Side-chain replacements in a minibinder against UPF0434 protein EPN29_01445

The target is the bacterial UPF0434 protein EPN29_01445.

Target sequence: MKVGPVLLVEDYDAEVISEELLEVLACPKCHTKVEFKEPDRLRCPQCKVVYPIVDGIPVMLIEAAKPE

Starting binder sequence: MSKIARLILKTAKELGRDAIDFTEKLIESRDSDEELAKIVKEALEKLSKMVRLFLNVAYILIEIEKTMPEEEAEKFAEEKLKIFARMIAKANQ

Structure prediction before any mutation:
């Protein structure tokens, strides 16, 4: 086994969220796939709310949701 | 314990074992104190982000379980956790 750059997940430090991450995430209220909204939000198109991205990490808490 | 909770726990255990294996390999492979310190700092920053991402996924699945039919929620959780596990496996390549 190796410990390499891929484990470091450098793409999660950028302002851009990877498509693979978007595939694993969902709106906690309605399970709809969320969309990246620049520079630091994830949007649920069904609930019309946004969730923050803090330090490159999504905050997918229902109470963190804000109206878009 | 629900099936979704068991799947989350299984994934958490795998993530924990990967972190242990990573730590062992890092200690065994060091060539110099300076190289090791840089690698450990970067690994610590990225491993903490991976754990935080996992907890977001687990939270999503627990909340969706409350509102989605049971069989549908279980299939949804299996798919999401499989994708997450694949992300981790690629990171260890």
């Amino acid at each position: 086994m190796k410990v390499g750059p891929v484990l470091l997940v450098e793409d999660y430090d950028a302002e851009v969220i990877s498509e693979e991450l978007l595939e694993v995430l969902a709106c906690p209220k309605c399970h709809t796939k969320v969309e990246f909204k620049e520079p630091d939000r994830l949007r649920c198109p069904q609930c019309k709310v946004v969730y923050p991205i803090v330090d490159g990490i999504p905050v997918m808490l229902i109470e963190a949701a804000k109206p878009e | 314990m629900s099936k979704i909770a068991r799947l989350i726990l299984k994934t958490a255990k795998e993530l924990g074992r990967d972190a242990i294996d990573f730590t062992e390999k890092l200690i065994e492979s060091r060539d110099s104190d300076e190289e090791l310190a840089k690698i450990v700092k970067e690994a610590l920053e990225k491993l903490s982000k991976m754990v935080r991402l996992f907890l977001n996924v687990a939270y999503i699945l627990i909340e969706i379980e409350k509102t989605m039919p049971e069989e549908e929620a279980e299939k949804f959780a299996e798919e999401k956790l499989k994708i997450f596990a694949r992300m981790i496996a690629k990171a260890n390549q």

All structures here are predicted, and every binding outcome is computed from their interfaces rather than measured.

The first variant combines I64S and M87D. Binder I64 touches target P28 and H31, while binder M87 lies against target Y12 and E20. The pair underperforms the starting design in silico. S64 keeps only H31 and D87 only E20, and in the shifted pose binder R52 loses its salt bridge to target D55. Lost nonpolar contact and repulsion between D87 and E20 could both contribute.

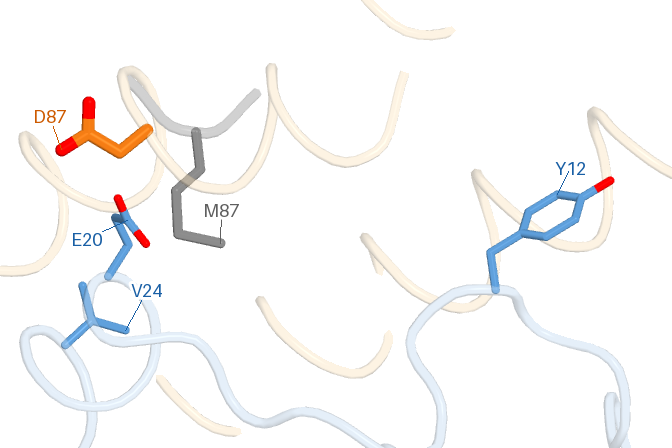
M87D near target Y12, E20 and V24, with the old side chain in gray, the new one in orange and target residues in blue. Here and below, any dashes link polar atoms that lie close in one sampled model; a bond that most other predictions lack is treated as absent in the text.

I64Y and M87K replace the same two residues, which meet target P28 and H31, and Y12 and E20, respectively. The result is a large predicted loss. The model cannot place this binder reliably, so contacts cannot say whether the bulky ring or the new charge is responsible.

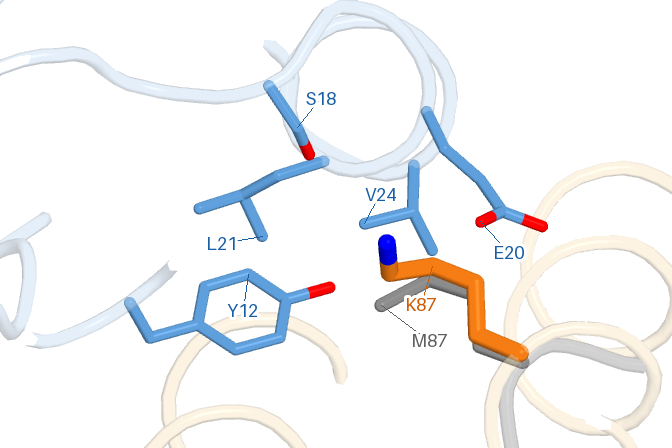
M87K laid onto the earlier pose, near target Y12, E20 and V24.

Y59F and E63K both alter binder helix 4. Y59 touches target P28, M60 and L61 and hydrogen-bonds to the backbone of target I62; binder E63 rests against P28 and I62. This variant is far less likely to bind, by the model. F59 retains only M60 and L61, K63 hardly reaches the target, and the pose moves. Phenylalanine lacks the hydroxyl for that hydrogen bond, a plausible cost that cannot be separated from the charge reversal.

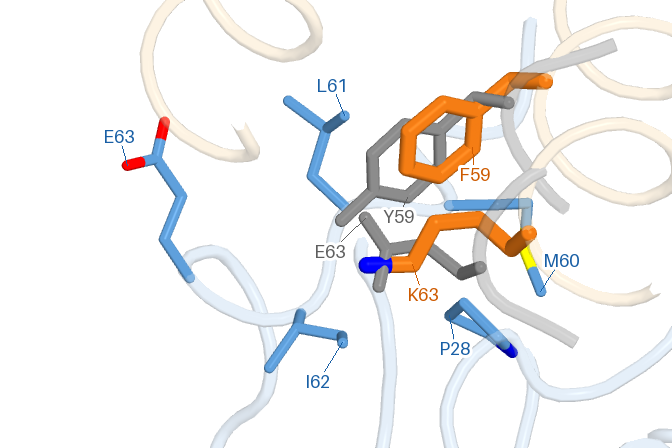
Binder Y59F and E63K beside target P28, M60, L61 and I62.

I60A trims a helix 4 side chain nestled among target L25, A26 and M60. It is computed to be unfavorable. A60 reaches only target P28, and neighboring binder Y59 loses both its P28 contact and its hydrogen bond. Alanine seems too small to fill this hydrophobic patch.

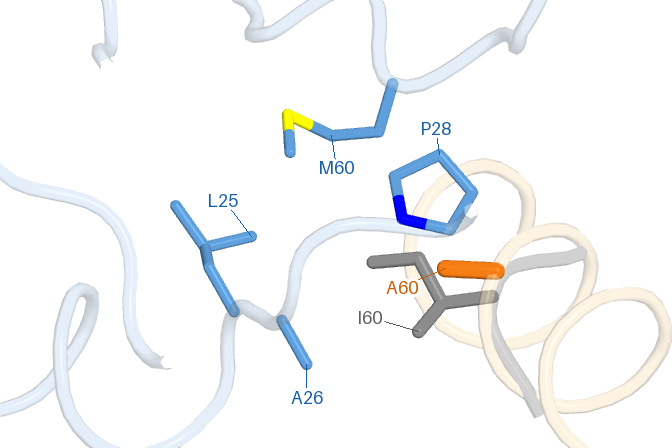
I60A among target L25, A26, P28 and M60.

K25L changes a helix 2 residue with no consistent target contact, and comes with L53K, where the helix 4 leucine touches target L21 and P58. Together they give a predicted loss. K53 meets target L21 and I57, the binder shifts, and its R52 salt bridge disappears. A charge in nonpolar surroundings is the likelier cause, though neither replacement is tested alone.

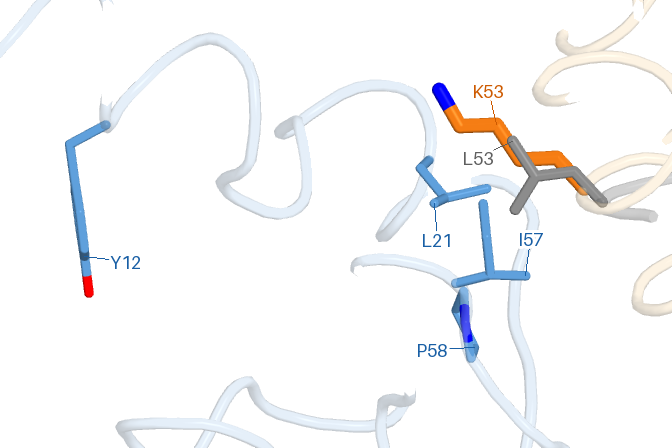
L53K near target L21, I57 and P58.

V57S replaces a helix 4 valine that sits against target V24. The variant underperforms by a wide margin in silico. No dependable binding arrangement emerges, which suggests that this small hydrophobic contact, or the valine's support of the binder fold, matters greatly.

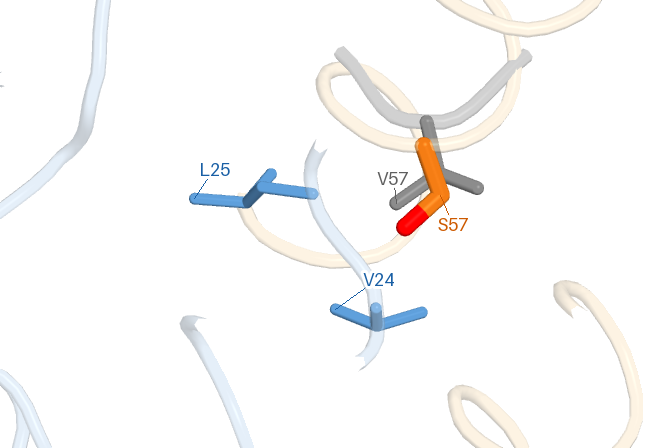
V57S laid onto the earlier pose, beside target V24 and L25.

The next variant pairs D21Y with N56W. Binder D21, in helix 2, has no regular target partner, whereas binder N56 touches target M60 and hydrogen-bonds to the backbone of P58 and M60. The predicted loss is large. The variant's placement is uncertain, but tryptophan may be too bulky here and cannot reproduce an amide's hydrogen bonds. D21Y may also play a part.

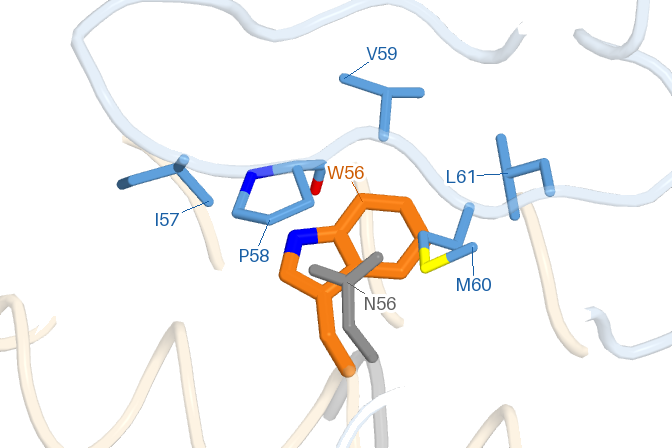
N56W alongside target P58, V59 and M60.

I64V removes one carbon from the binder side chain facing target P28 and H31. This brings a predicted gain, and the variant succeeds the starting design as the running best. V64 touches the same two residues, so the contacts do not explain the improvement. A compact nonpolar group may simply fit more comfortably.

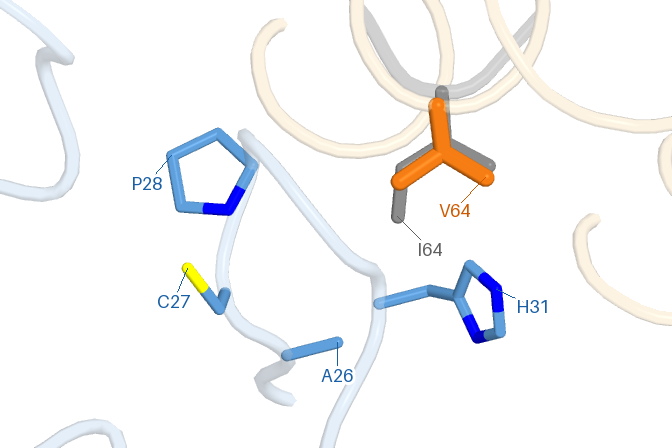
I64V next to target P28 and H31.

With V64 carried forward, K80R changes a helix 5 lysine that hydrogen-bonds to the backbone of target E23 and leans on V24. The computed outcome is essentially unchanged, and the running best keeps K80. R80 holds V24 but loses the hydrogen bond. As the pose adjusts, binder L53 gains target P58 and binder F84 gains V24, perhaps offsetting this and other lost contacts.

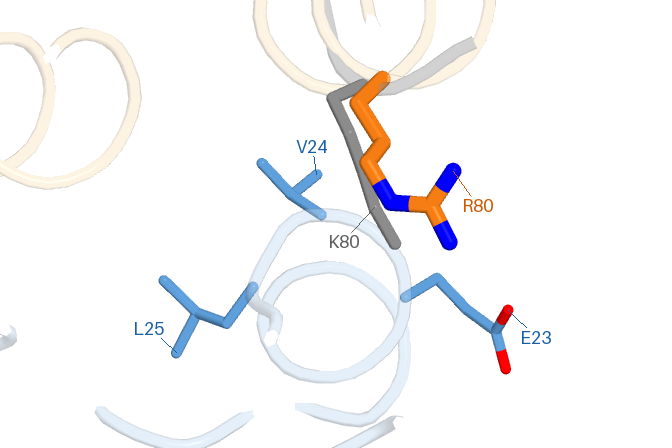
K80R near target E23 and V24, with the old binder laid onto the new pose.

I60V shortens the isoleucine that meets target L25, A26 and M60. By the model, the variant is less likely to bind than the running best. In a shifted pose, V60 keeps A26 and M60 and adds target P28, but no longer reaches L25. Isoleucine's extra length appears useful here.

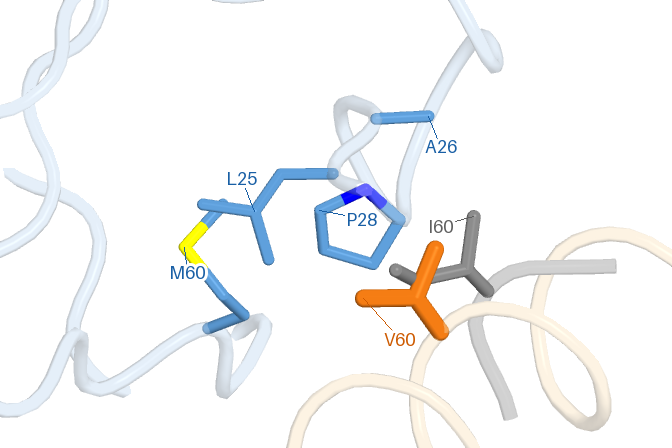
I60V among target L25, A26, P28 and M60.

I60M revisits that L25, A26 and M60 patch together with F76Y, where the helix 5 phenylalanine touches target A26 and H31. The combination is computed to be strongly unfavorable. Binder M60 keeps the isoleucine's partners, but Y76 only grazes its own, and binder R52, N56 and Y59 each lose a contact as the pose moves. The added hydroxyl or methionine's different shape could be unsettling the fit.

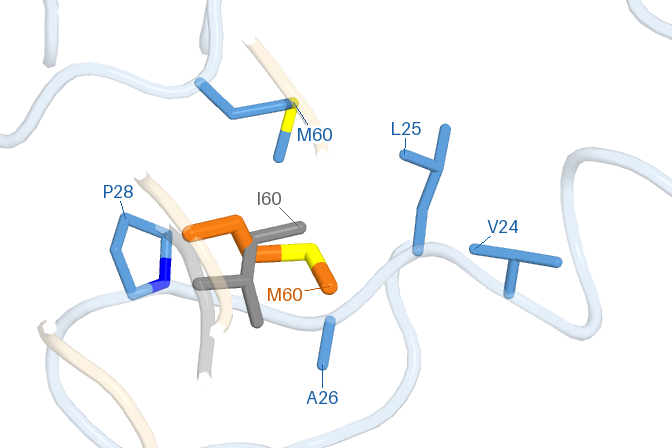
Binder I60M facing target L25, A26 and M60.

R52A removes a helix 4 arginine that forms a salt bridge with target D55, hydrogen-bonds to the backbone of V54 and lies along I57. A predicted loss follows. A52 retains only I57, so the missing polar interactions probably account for the difference.

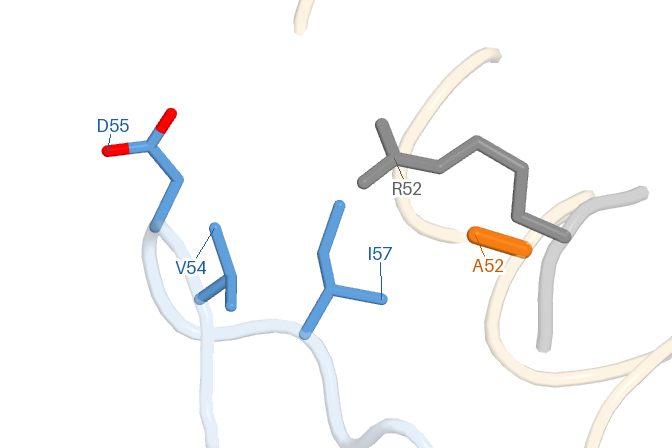
R52A beside target V54, D55 and I57.

I60T is combined with F84Y. Binder I60 contacts target L25, A26 and M60, while F84 in helix 5 just brushes target V24. In silico, the pair falls far below the running best. T60 touches target A26 and P28 and hydrogen-bonds to the A26 backbone, but gives up L25 and M60; Y84 stays marginal. The new polar bond seems a poor substitute for hydrophobic contact, although F84Y may add its own cost.

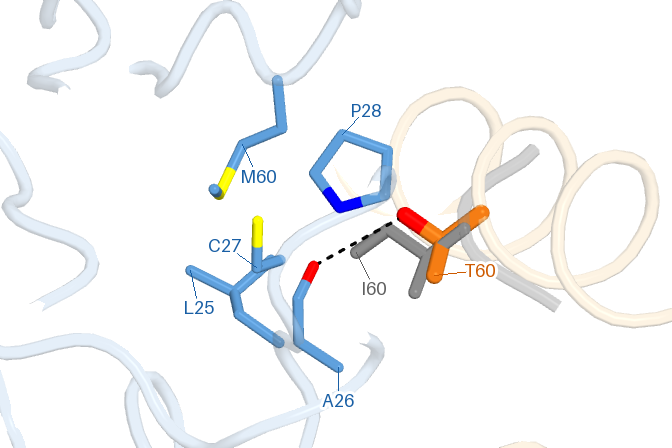
I60T near target L25, A26, P28 and M60.

M68L alters a binder loop residue resting on target H31. The prediction is about level, so the running best retains M68. Leucine makes the same contact, suggesting that either nonpolar side chain serves.

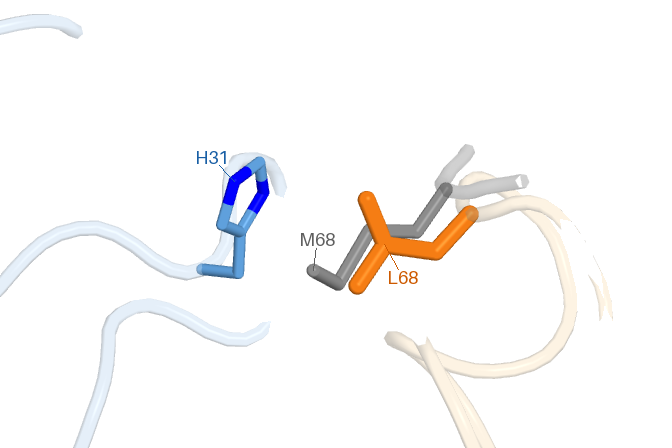
M68L next to target H31.

N56S and I60A shrink two binder residues, the first bonded to the backbone of target P58 and M60, the second touching L25, A26 and M60. The model rates this variant much less likely to bind. S56 keeps only the bond to P58, and A60 scarcely meets A26. The loss is larger than for I60A alone, hinting that serine is too short, though that earlier variant lacks V64.

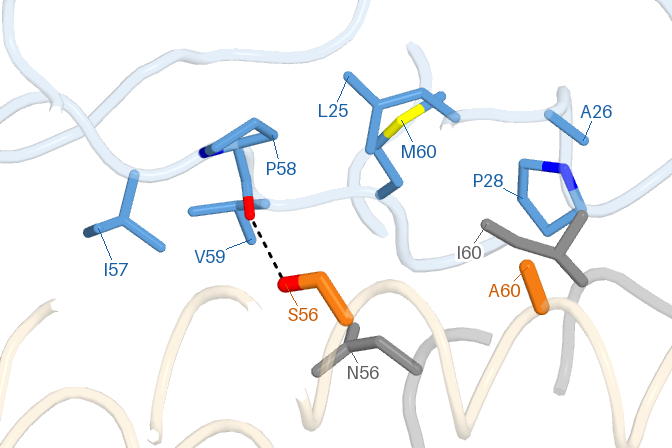
N56S and I60A near target L25, A26, P58 and M60.

L44M and N56Q change a helix 3 leucine with no persistent target contact and the asparagine bonded to the backbone of target P58 and M60. The variant outperforms the running best in silico, and both replacements are kept. M44 reaches target I57, while Q56 lies along P58, V59 and M60 and preserves the M60 backbone bond. The pose shifts, bringing binder V40 and K41 against target L61 and letting K41 form a salt bridge with target E63. Binder R52 loses target V54 and I57, and binder F76 loses target H31. The new helix 3 contacts plausibly outweigh these losses, but neither replacement can be credited alone.

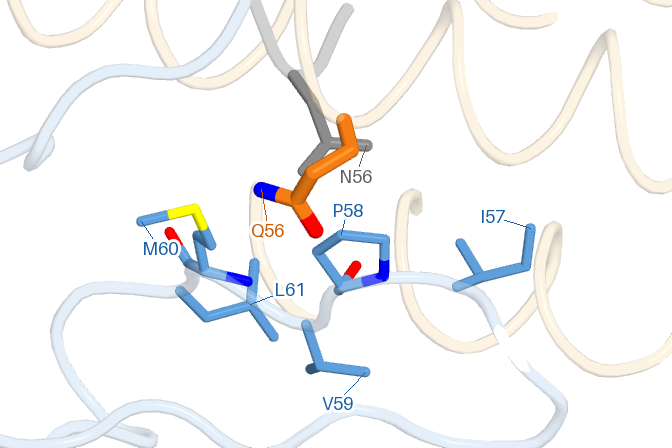
N56Q alongside target I57, P58, V59, M60 and L61.

The best design overall carries L44M, N56Q and I64V. It shows a large predicted gain over the start, and its interface is modelled with confidence.

Final binder sequence: MSKIARLILKTAKELGRDAIDFTEKLIESRDSDEELAKIVKEAMEKLSKMVRLFLQVAYILIEVEKTMPEEEAEKFAEEKLKIFARMIAKANQ

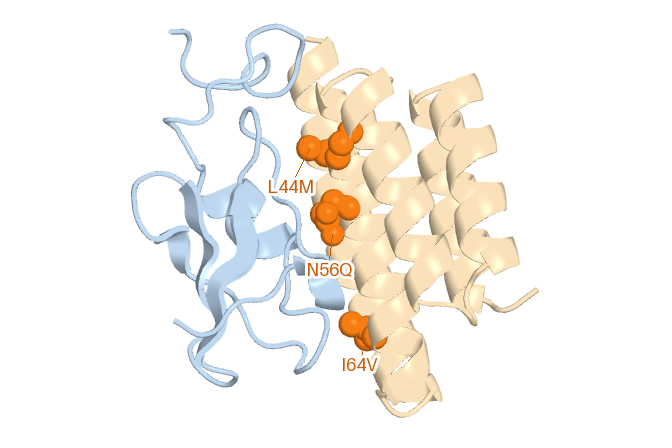
The final complex, with the target in pale blue, the binder in pale orange and side chains that differ from the start as orange spheres.

Against this target, the predictions favor a largely hydrophobic face on binder helix 4: L53 against target L8, L21 and P58, V57 against V24, I60 against L25, A26 and M60, and a compact V64 beside H31. Every variant that replaces I60 fares worse. They also favor side chains that both cover the target and hydrogen-bond to its backbone, as binder Q56 does with M60 and binder Y59 with I62.

Around that center, the favored design sets M44 against target I57 and K41 opposite target E63, while in helix 5, F76 meets target A26 and K80, I83 and M87 line the target helix from E20 to V24. Binder position 68 tolerates leucine and position 80 arginine. The predictions disfavor shrinking I60, making V57 polar and, at least in the earlier pose, removing R52. On the weaker evidence of paired replacements, they also argue against charges at binder positions 53 and 87, tryptophan or serine at 56, serine or tyrosine at 64, tyrosine at 76, and Y59F together with E63K.